Designing a minibinder against a DinB superfamily protein

The binder covers a mostly helical surface of a DinB superfamily protein from Bacillales, where exposed nonpolar side chains lie among charged ones. Nothing here is measured in a laboratory: every structure and every outcome is a computed prediction.

Target sequence: MEMILLQELYRRFTTIKQQGDEMLTEIAESALTWQPNKDSNSVSILIKHLHGNMLSRATNFLHTDGEKPTRNRSAEFYNDISSKKELLALWQEGWDRLLAMLQNLRPYDVHKYVALRGEQISVIEALTRMLVHYSEHVGQIIYITKLKRS

Starting binder, 79 residues: SRRERKRRFIRELAALAAENGKKGNPRYSQVALLMAYLVRESDGDFSEVLKIAREANKTNDEEKYVEAFRLALDILSRQ

The two are predicted to dock like this:
């Protein structure tokens, strides 16, 4: 059961990453900071937020709190970029770290408990929460990119 | 209403989790609670998830629990 649960989650993470990869290949650099309205994130903000979250959750996943004290979350929400190339490097780094962490998990880790902002949750719940969260933000990236093109 | 249906799905999956806890099956209990979490995150129809989860619980069938979980994830991804 546990091996198949991990394999299923890994497959779904790679699927949503690939959907984002395809969308980000075509996006113009000038569109990366475009906001649909004043209350919406841009693609640049969403990528920086995903990157910061992935590094925070995935680094030493089994042994440290998923919210690292070194994370500068507020900086993720500045609507700026250095370049498309550098922004996409953050995208790739975040996913590489997450997927490497997932590949190192064993079936017996699935029911262990990890901390997130001091709350104890099972590994499998933590992973599923990440999948839901990242799916939402990848969906937002796709929507904003399509909306900008029309 | 969709809100009433959602509450019903969550309540029934929580009941399956509690039943598995009483049977000494904490692994199945965790999977049932995980599916309840996925119901909370979606407005989809989880009737088939619940049907498969109940069958899995009656027969202690790990493969059916995985099937139910896959279906719950599929429903969420259609949103």
């Amino acid at each position: 059961m546990e091996m198949i649960l991990l394999q299923e989650l890994y497959r779904r993470f790679t699927t949503i990453k690939q959907q984002g990869d395809e969308m980000l290949t075509e996006i113009a650099e000038s569109a990366l900071t475009w906001q649909p309205n004043k209350d919406s994130n841009s693609v640049s903000i969403l990528i920086k937020h995903l990157h910061g979250n992935m590094l925070s959750r995935a680094t030493n996943f089994l042994h440290t709190d998923g919210e690292k004290p070194t994370r500068n979350r507020s900086a993720e929400f500045y609507n700026d970029i250095s370049s498309k190339k550098e922004l996409l490097a953050l995208w790739q780094e975040g996913w590489d770290r997450l997927l490497a962490m997932l590949q190192n998990l064993r079936p017996y880790d699935v029911h262990k408990y990890v901390a997130l902002r001091g709350e104890q949750i099972s590994v499998i719940e933590a992973l599923t929460r990440m999948l839901v969260h990242y799916s939402e933000h990848v969906g937002q990236i796709i929507y904003i990119t399509k909306l900008k093109r029309s | 209403s969709r809100r009433e249906r959602k509450r019903r799905f969550i309540r029934e999956l929580a009941a399956l989790a509690a039943e598995n806890g009483k049977k000494g099956n904490p692994r199945y209990s965790q999977v049932a609670l995980l599916m309840a979490y996925l119901v909370r995150e979606s407005d989809g129809d989880f009737s088939e998830v619940l049907k498969i989860a109940r069958e899995a619980n009656k027969t202690n069938d790990e493969e059916k629990y995985v099937e139910a979980f896959r279906l719950a994830l599929d429903i969420l991804s259609r949103q």

One side of this surface is the target's N-terminal stretch, including M1, E2, I4, L5, E8, L9 and R12. The other is a helix bearing I124, E125, T128, R129, V132, S135 and E136, with H111, Y113 and S122 nearby. The binder's helix 2 reaches M1, H111 and the I124 helix, while its helix 4 runs from M1 to R12 and on to V132. All substitutions are in the binder. Each design is made from and compared with the parent sequence, the best one so far.

Problem: Does S77→D leave predicted binding intact?

Solution: Yes, essentially untouched. S77, in binder helix 4, only grazes target R12, whereas aspartate forms a salt bridge with it. A close approach of like charges, binder E41 and target E136, also disappears. Binder D74 already pairs with R12, so a second acid may have little to add. The parent sequence stays.

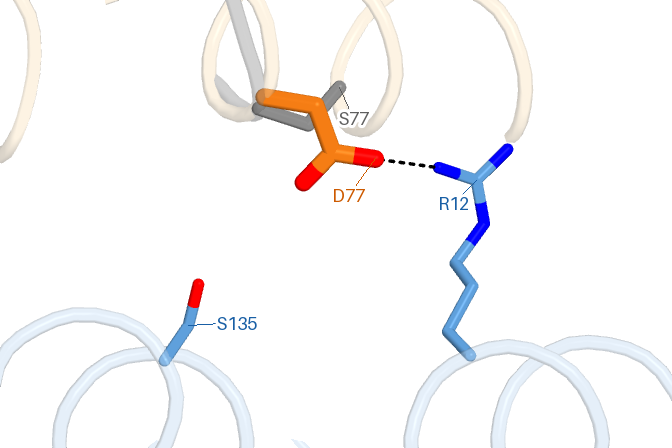
S77→D is shown near target R12 and S135, with the old side chain gray, the new one orange and target residues blue. Dashes in these pictures mark polar contacts in a single prediction; some don't hold up in repeat predictions, and the text doesn't count them.

Problem: Is predicted binding preserved, improved or reduced following L38→S/E62→K/L73→Y?

Solution: Greatly reduced. In the parent sequence, L38 of helix 2 rests on target T128, while E62 and L73 of helix 4 lie against target M1 and R12. The variant has no reliable bound structure, so its contacts cannot be read and the three substitutions cannot be judged separately. None is kept.

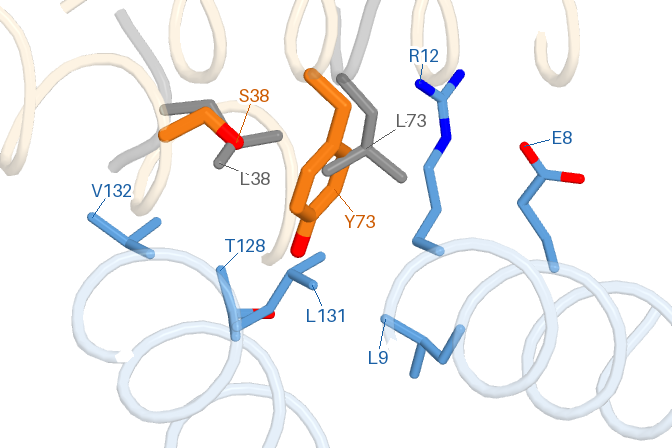
L73→Y and L38→S are shown with target L9, R12, T128 and V132.

Problem: What effect does L73→D have on how well the binder is expected to recognise the target?

Solution: Recognition suffers badly, and the binder can no longer be placed with confidence. An acid beside target R12 might seem attractive, but an arginine also has a long hydrocarbon stem, and target L9 and L131 are close by. This spot probably needs nonpolar contact and penalises a buried charge. L73 stays.

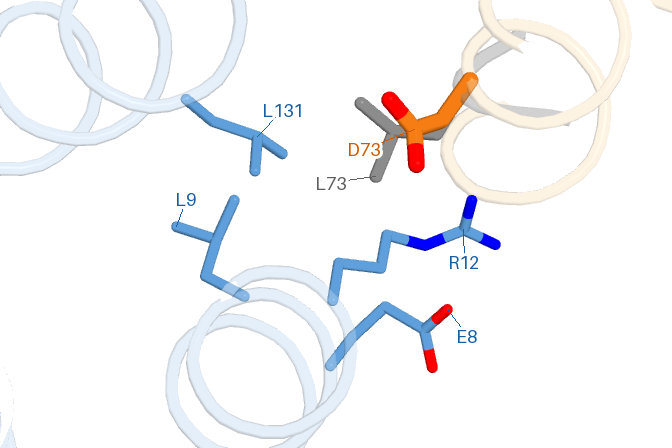
L73→D is laid onto the earlier design's pose beside target E8, L9, R12 and L131.

Problem: How would predicted binding shift if the binder took on L34→A?

Solution: It would strengthen greatly. L34, in helix 2, presses on target I124, E125 and T128, which alanine only brushes. Binder Q30 gains contact with target S122, although binder R70 loses a backbone hydrogen bond involving target R12. The leucine may have been too bulky to let the helix settle against the target. This design becomes the parent sequence.

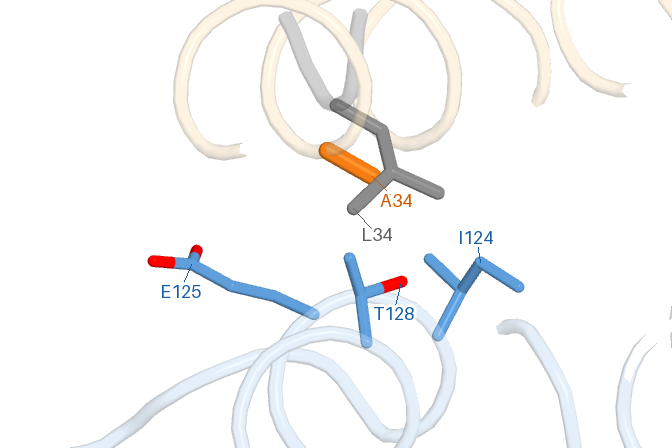
L34→A is shown facing target I124, E125 and T128.

Problem: Statement: E41→D/V66→E/L73→W would impair predicted recognition of the target. True?

Solution: True, and severely, with no dependable bound structure remaining. Binder E41 had touched target V132, V66 had covered target M1, I4 and L5, and L73 had lain on target R12. A charge facing that nonpolar patch and a large ring at 73 are both plausible causes, but neither is tested alone. The parent sequence stays.

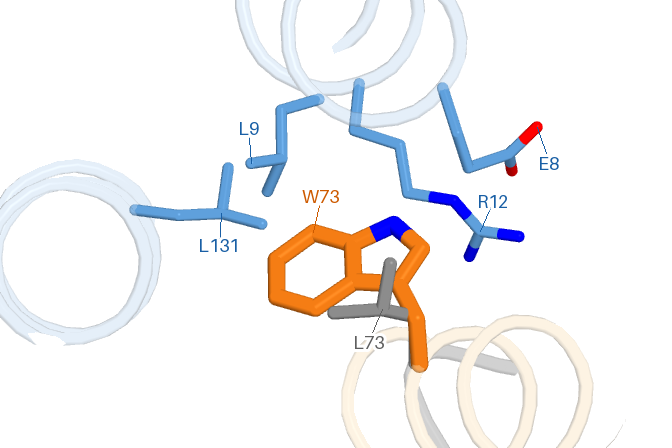
L73→W is laid onto the earlier design's pose near target E8, L9, R12 and L131.

Problem: After L73→Q, does predicted binding go down, go up or stay level?

Solution: It goes far down, and the way the binder sits becomes uncertain. L73 has both a backbone hydrogen bond and side-chain packing with target R12. Glutamine is neutral and similar in size to leucine, so charge alone is unlikely to explain the aspartate result. Losing the nonpolar side chain fits both cases. L73 is retained.

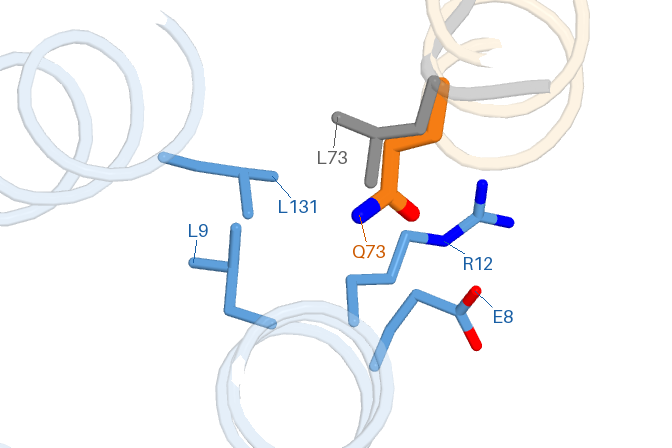
L73→Q is laid onto the earlier design's pose among target E8, L9, R12 and L131.

Problem: Does R3→E/A14→R/L76→Y leave predicted binding intact?

Solution: Yes, and it improves it. Positions 3 and 14, in binder helix 1, have no lasting contact with the target before or after. At 76, in helix 4, tyrosine rests on target V132 just as leucine does. The contacts do not explain the gain or show which substitution supplies it. All three enter the parent sequence.

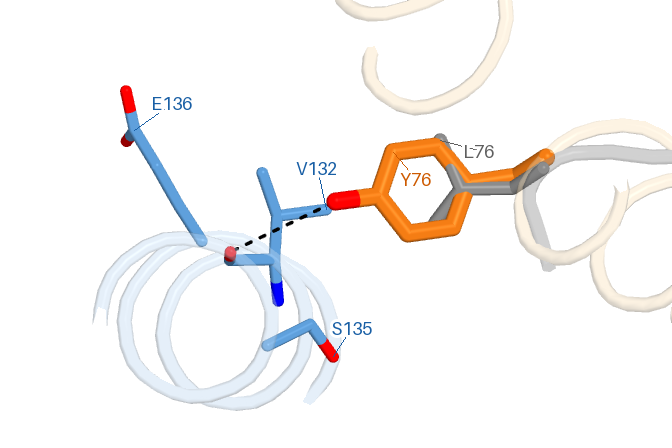
L76→Y is shown beside target V132, S135 and E136.

Problem: Is predicted binding preserved, improved or reduced following L73→F/D74→E/Y76→F?

Solution: Reduced. Binder F73 reaches beyond target R12 to L9, T128 and L131, and F76 touches target S135 as well as V132. However, the salt bridge from D74 to target R12 dwindles to a faint contact with glutamate, and the backbone hydrogen bond at 73 is gone. Those losses may outweigh the wider packing, though no substitution is isolated. The design is set aside.

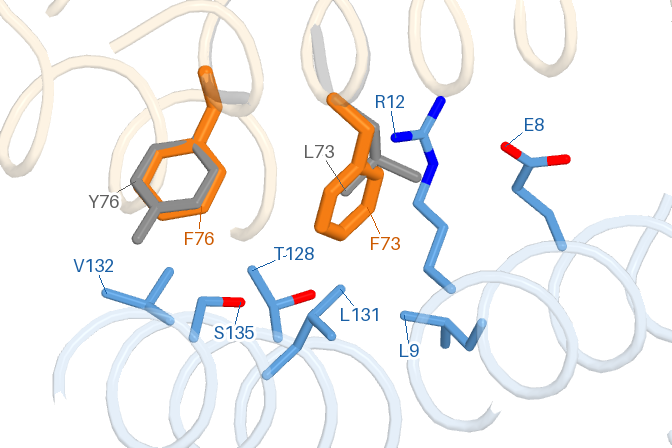
L73→F and Y76→F are shown with target L9, R12, T128, L131, V132 and S135.

Problem: What effect does L33→R/D74→M/Y76→L have on how well the binder is expected to recognise the target?

Solution: Recognition suffers. L33, in helix 2, skims target E125, and arginine makes no stable contact in its place. Methionine at 74 cannot form the salt bridge to target R12, while L76 still meets target V132. Binder A34 also loses contact with target I124. The missing salt bridge is a reasonable suspect, but the previous design also changed both 74 and 76, so their effects remain entangled. The parent sequence stays.

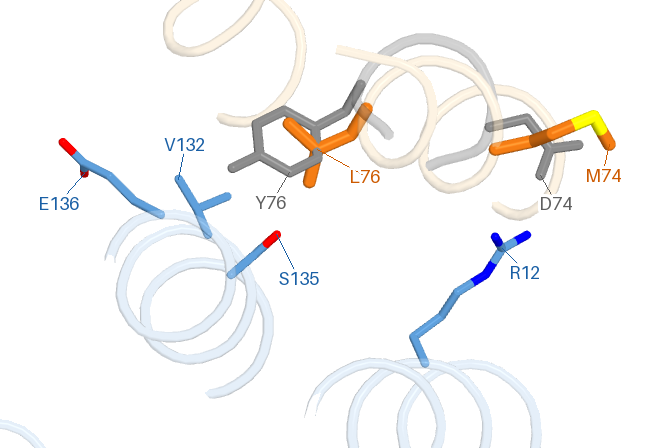
Y76→L and D74→M are shown near target R12, V132, S135 and E136.

Problem: How would predicted binding shift if the binder took on K23→A/M35→I/V39→A?

Solution: It would strengthen. Position 23 in helix 1 and positions 35 and 39 in helix 2 keep no regular contact with the target in either form. The only new interface feature is that binder E41 again approaches the like-charged target E136, which hardly explains a gain. The effect may come through the binder's own packing. All three are carried forward.

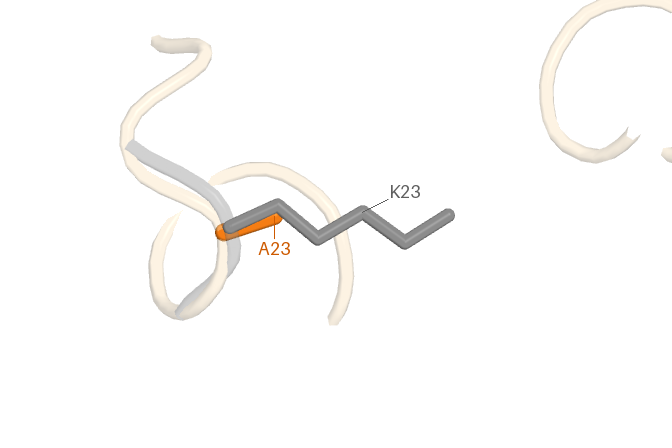
K23→A is shown, with no target residue close enough to be drawn.

Problem: Statement: Y37→Q would impair predicted recognition of the target. True?

Solution: True, recognition would be impaired. Y37, in helix 2, lies across target R129 and V132, whereas glutamine touches T128 and R129 and leaves V132. Binder L33 gains contact with target E125, and binder E41 moves away from target E136, without making up the loss. Tyrosine's long, flat side chain probably suits the span from the arginine to the valine. Y37 stays.

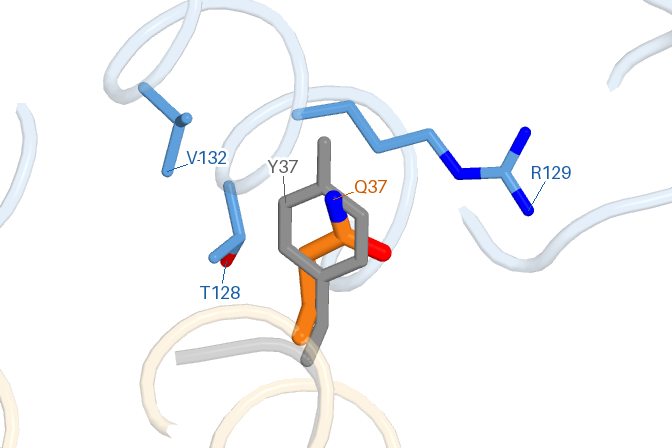
Y37→Q is shown against target T128, R129 and V132.

Problem: After A34→Y/Y37→F/L38→I, does predicted binding go down, go up or stay level?

Solution: It goes down sharply. Binder Y34 hydrogen bonds to target H111 and leans on H111 and I124, but binder Q30 loses its hydrogen bonds to target Y113 and the H111 backbone, and binder R27 leaves H111. F37 meets target E125, T128 and R129 but misses V132, and I38 scarcely reaches target T128. Binder R40 also nears the like-charged target R129. Bulk at 34 may be displacing helix 2, although all three substitutions could contribute. None is kept.

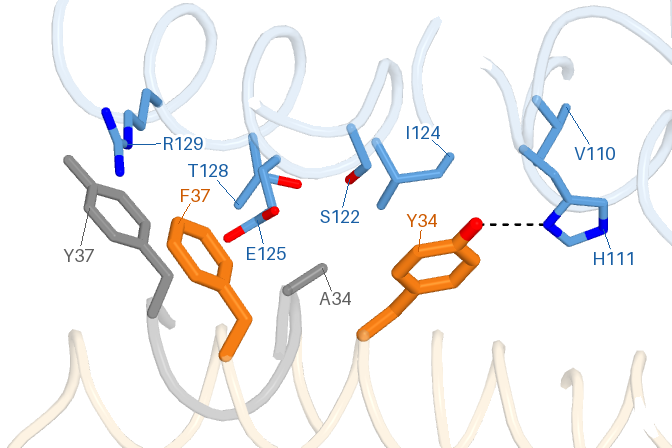
Y37→F and A34→Y are shown with target H111, I124, E125, T128 and R129.

Problem: Does Q30→F/E41→N/L73→I leave predicted binding intact?

Solution: No, it impairs binding heavily, and no trustworthy complex emerges. Binder Q30 had hydrogen bonded to target H111 and Y113, which a phenylalanine side chain cannot do. E41 had touched target V132, and L73 target R12. Isoleucine is nonpolar but branches closer to the backbone than leucine, so shape could matter too. The causes cannot be separated, and the parent sequence stays.

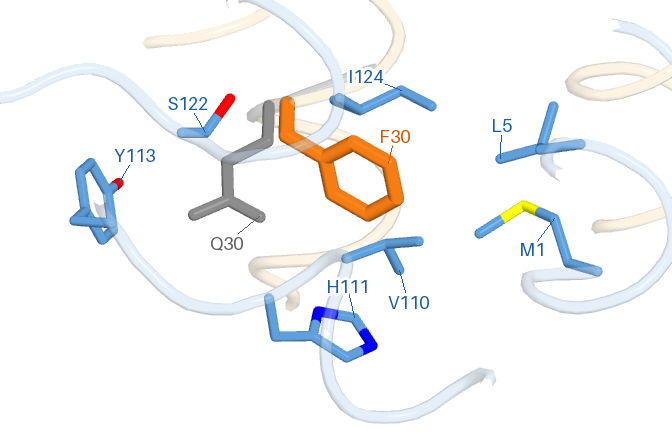
Q30→F is shown near target M1, H111, Y113, S122 and I124.

Problem: Is predicted binding preserved, improved or reduced following L33→Y/Y37→L/R70→Y?

Solution: Greatly reduced. Binder Y33 gives up the light touch on target E125, and L37 meets target T128 and R129 but not V132. In helix 4, Y70 lies on target I4 and E8 without arginine's salt bridge to E8, while binder V66 loses I4. The lost charge pair and the shorter reach at 37 may both count. The design is dropped.

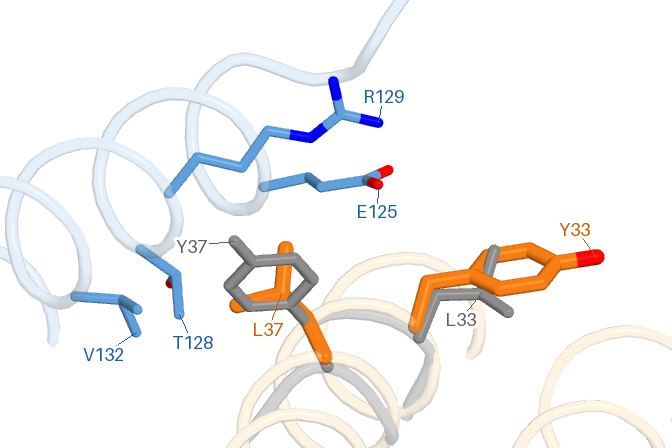
Y37→L and L33→Y are shown facing target E125, T128, R129 and V132.

Problem: What effect does R27→Q/V31→L/Y76→S have on how well the binder is expected to recognise the target?

Solution: Recognition looks essentially the same. In helix 2, Q27 keeps arginine's contacts with target M1 and H111 but lacks its salt bridge to target E2, and L31 trades target M1 for L5. In this parent sequence, Y76 hydrogen bonds to the backbone of target V132 and covers V132 and S135, while serine only grazes V132. Binder R40 also approaches target R129. Either the lost interactions matter little or L31 offsets them. The parent sequence stays.

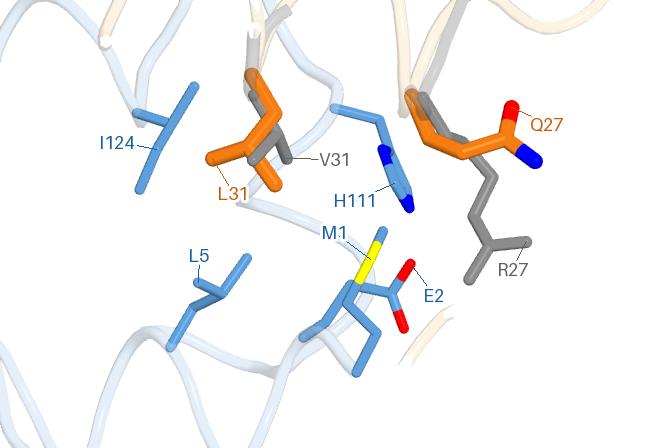
R27→Q and V31→L are shown with target M1, E2, L5 and H111.

Problem: How would predicted binding shift if the binder took on R27→S/A34→S/D74→I?

Solution: It would weaken greatly. Binder S27 hydrogen bonds to target E2 and H111, replacing arginine's salt bridge and packing. S34 touches target T128, and I74 loses hold of target R12. Binder Q30 also loses its hydrogen bond to target Y113, and binder V31 leaves target M1. The previous design manages without the E2 salt bridge, so the lost R12 pairing or the disturbance along helix 2 is a likelier cause. Nothing is carried forward.

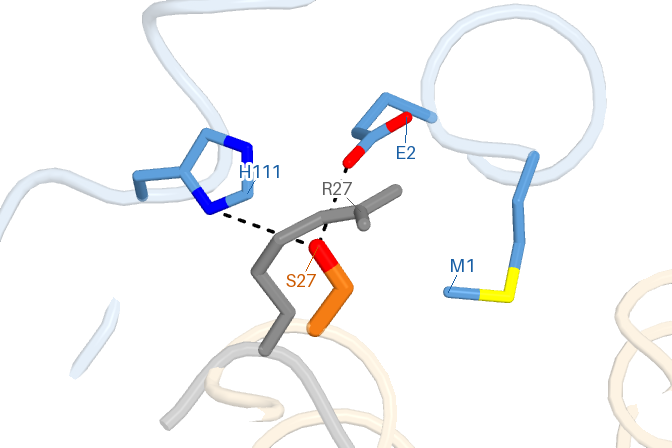
R27→S is shown beside target M1, E2 and H111.

Problem: Statement: Y28→M/F69→D/L73→A would impair predicted recognition of the target. True?

Solution: True, and by a wide margin, with the binder's placement left unresolved. Binder Y28 had rested on target M1, F69 on target L5 and L9, and L73 on target R12. Putting an acid against two leucines while shrinking 73 plausibly strips helix 4 of its nonpolar footing, although the individual costs are unknown. The parent sequence stays.

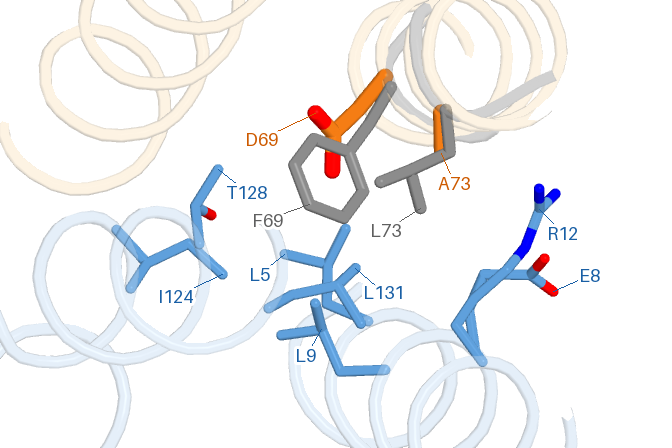
F69→D and L73→A are laid onto the earlier design's pose near target L5, L9, R12 and L131.

Problem: After A34→L/E41→K/Y76→F, does predicted binding go down, go up or stay level?

Solution: It goes down. Binder K41 keeps contact with target V132 and removes the like-charge pairing with target E136. F76 still covers target V132 and S135 but cannot make tyrosine's hydrogen bond. L34 presses on target I124 and E125, while binder Q30 loses target S122 and its hydrogen bond to the H111 backbone. This partly reverses what L34→A does alone, making crowding at 34 the leading suspect. The design is not kept.

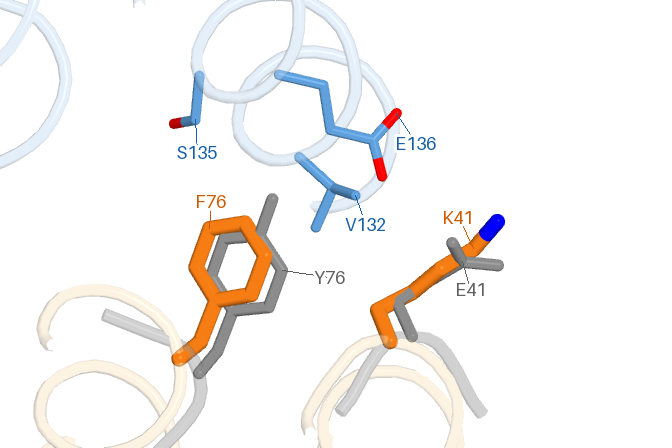
Y76→F and E41→K are shown near target V132, S135 and E136.

Problem: Does V31→F/R70→V/Y76→L leave predicted binding intact?

Solution: No, it impairs binding. Binder F31 reaches target L5, H111 and I124 instead of M1. Binder R27, Y28 and E62 also leave M1, although binder E63 picks it up and E62 gains a hydrogen bond to target H111. V70 touches target E8 without a salt bridge, and L76 hardly meets target V132. The rearrangement around M1 and the lost charge pair are both possible causes. The parent sequence stays.

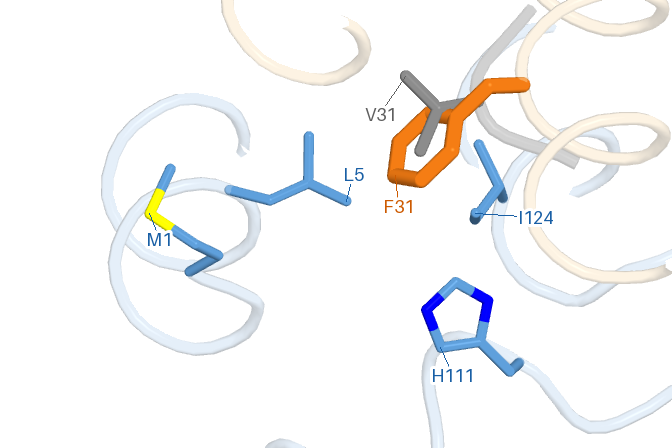
V31→F is shown among target M1, L5, H111 and I124.

The best design overall is the one produced by K23→A/M35→I/V39→A. Relative to the start it carries R3→E/A14→R/K23→A/L34→A/M35→I/V39→A/L76→Y. Its predicted binding is far better, and its interface is modelled with confidence.

Final binder: SREERKRRFIRELRALAAENGKAGNPRYSQVALAIAYLARESDGDFSEVLKIAREANKTNDEEKYVEAFRLALDIYSRQ

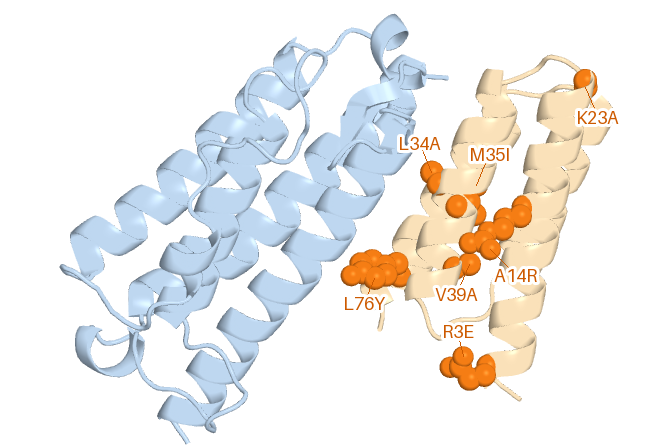
The whole final complex is shown with the target pale blue, the binder pale orange and the side chains that differ from the start as orange spheres.

For this target, the predictions favor leucine at binder position 73 against target R12, alanine at 34 opposite target I124, E125 and T128, and tyrosine at 37 across target R129 and V132. Single substitutions support each choice and argue against a polar residue at 73, leucine's bulk at 34 and glutamine at 37.

With less certainty, because the evidence comes from combined substitutions, the predictions favor nonpolar V66 and F69 over the target's M1, I4, L5 and L9, and L38 on target T128. They also favor keeping Q30 hydrogen bonded to target H111 and Y113, R70 paired with target E8, and D74 paired with target R12. Binder positions 27, 31 and 76 appear to allow some variation, and an extra acid at 77 brings no predicted gain. Acids facing the nonpolar patch and large rings at 31 or 34 are best avoided, since here a side chain that touches more of the target often comes with weaker predicted binding.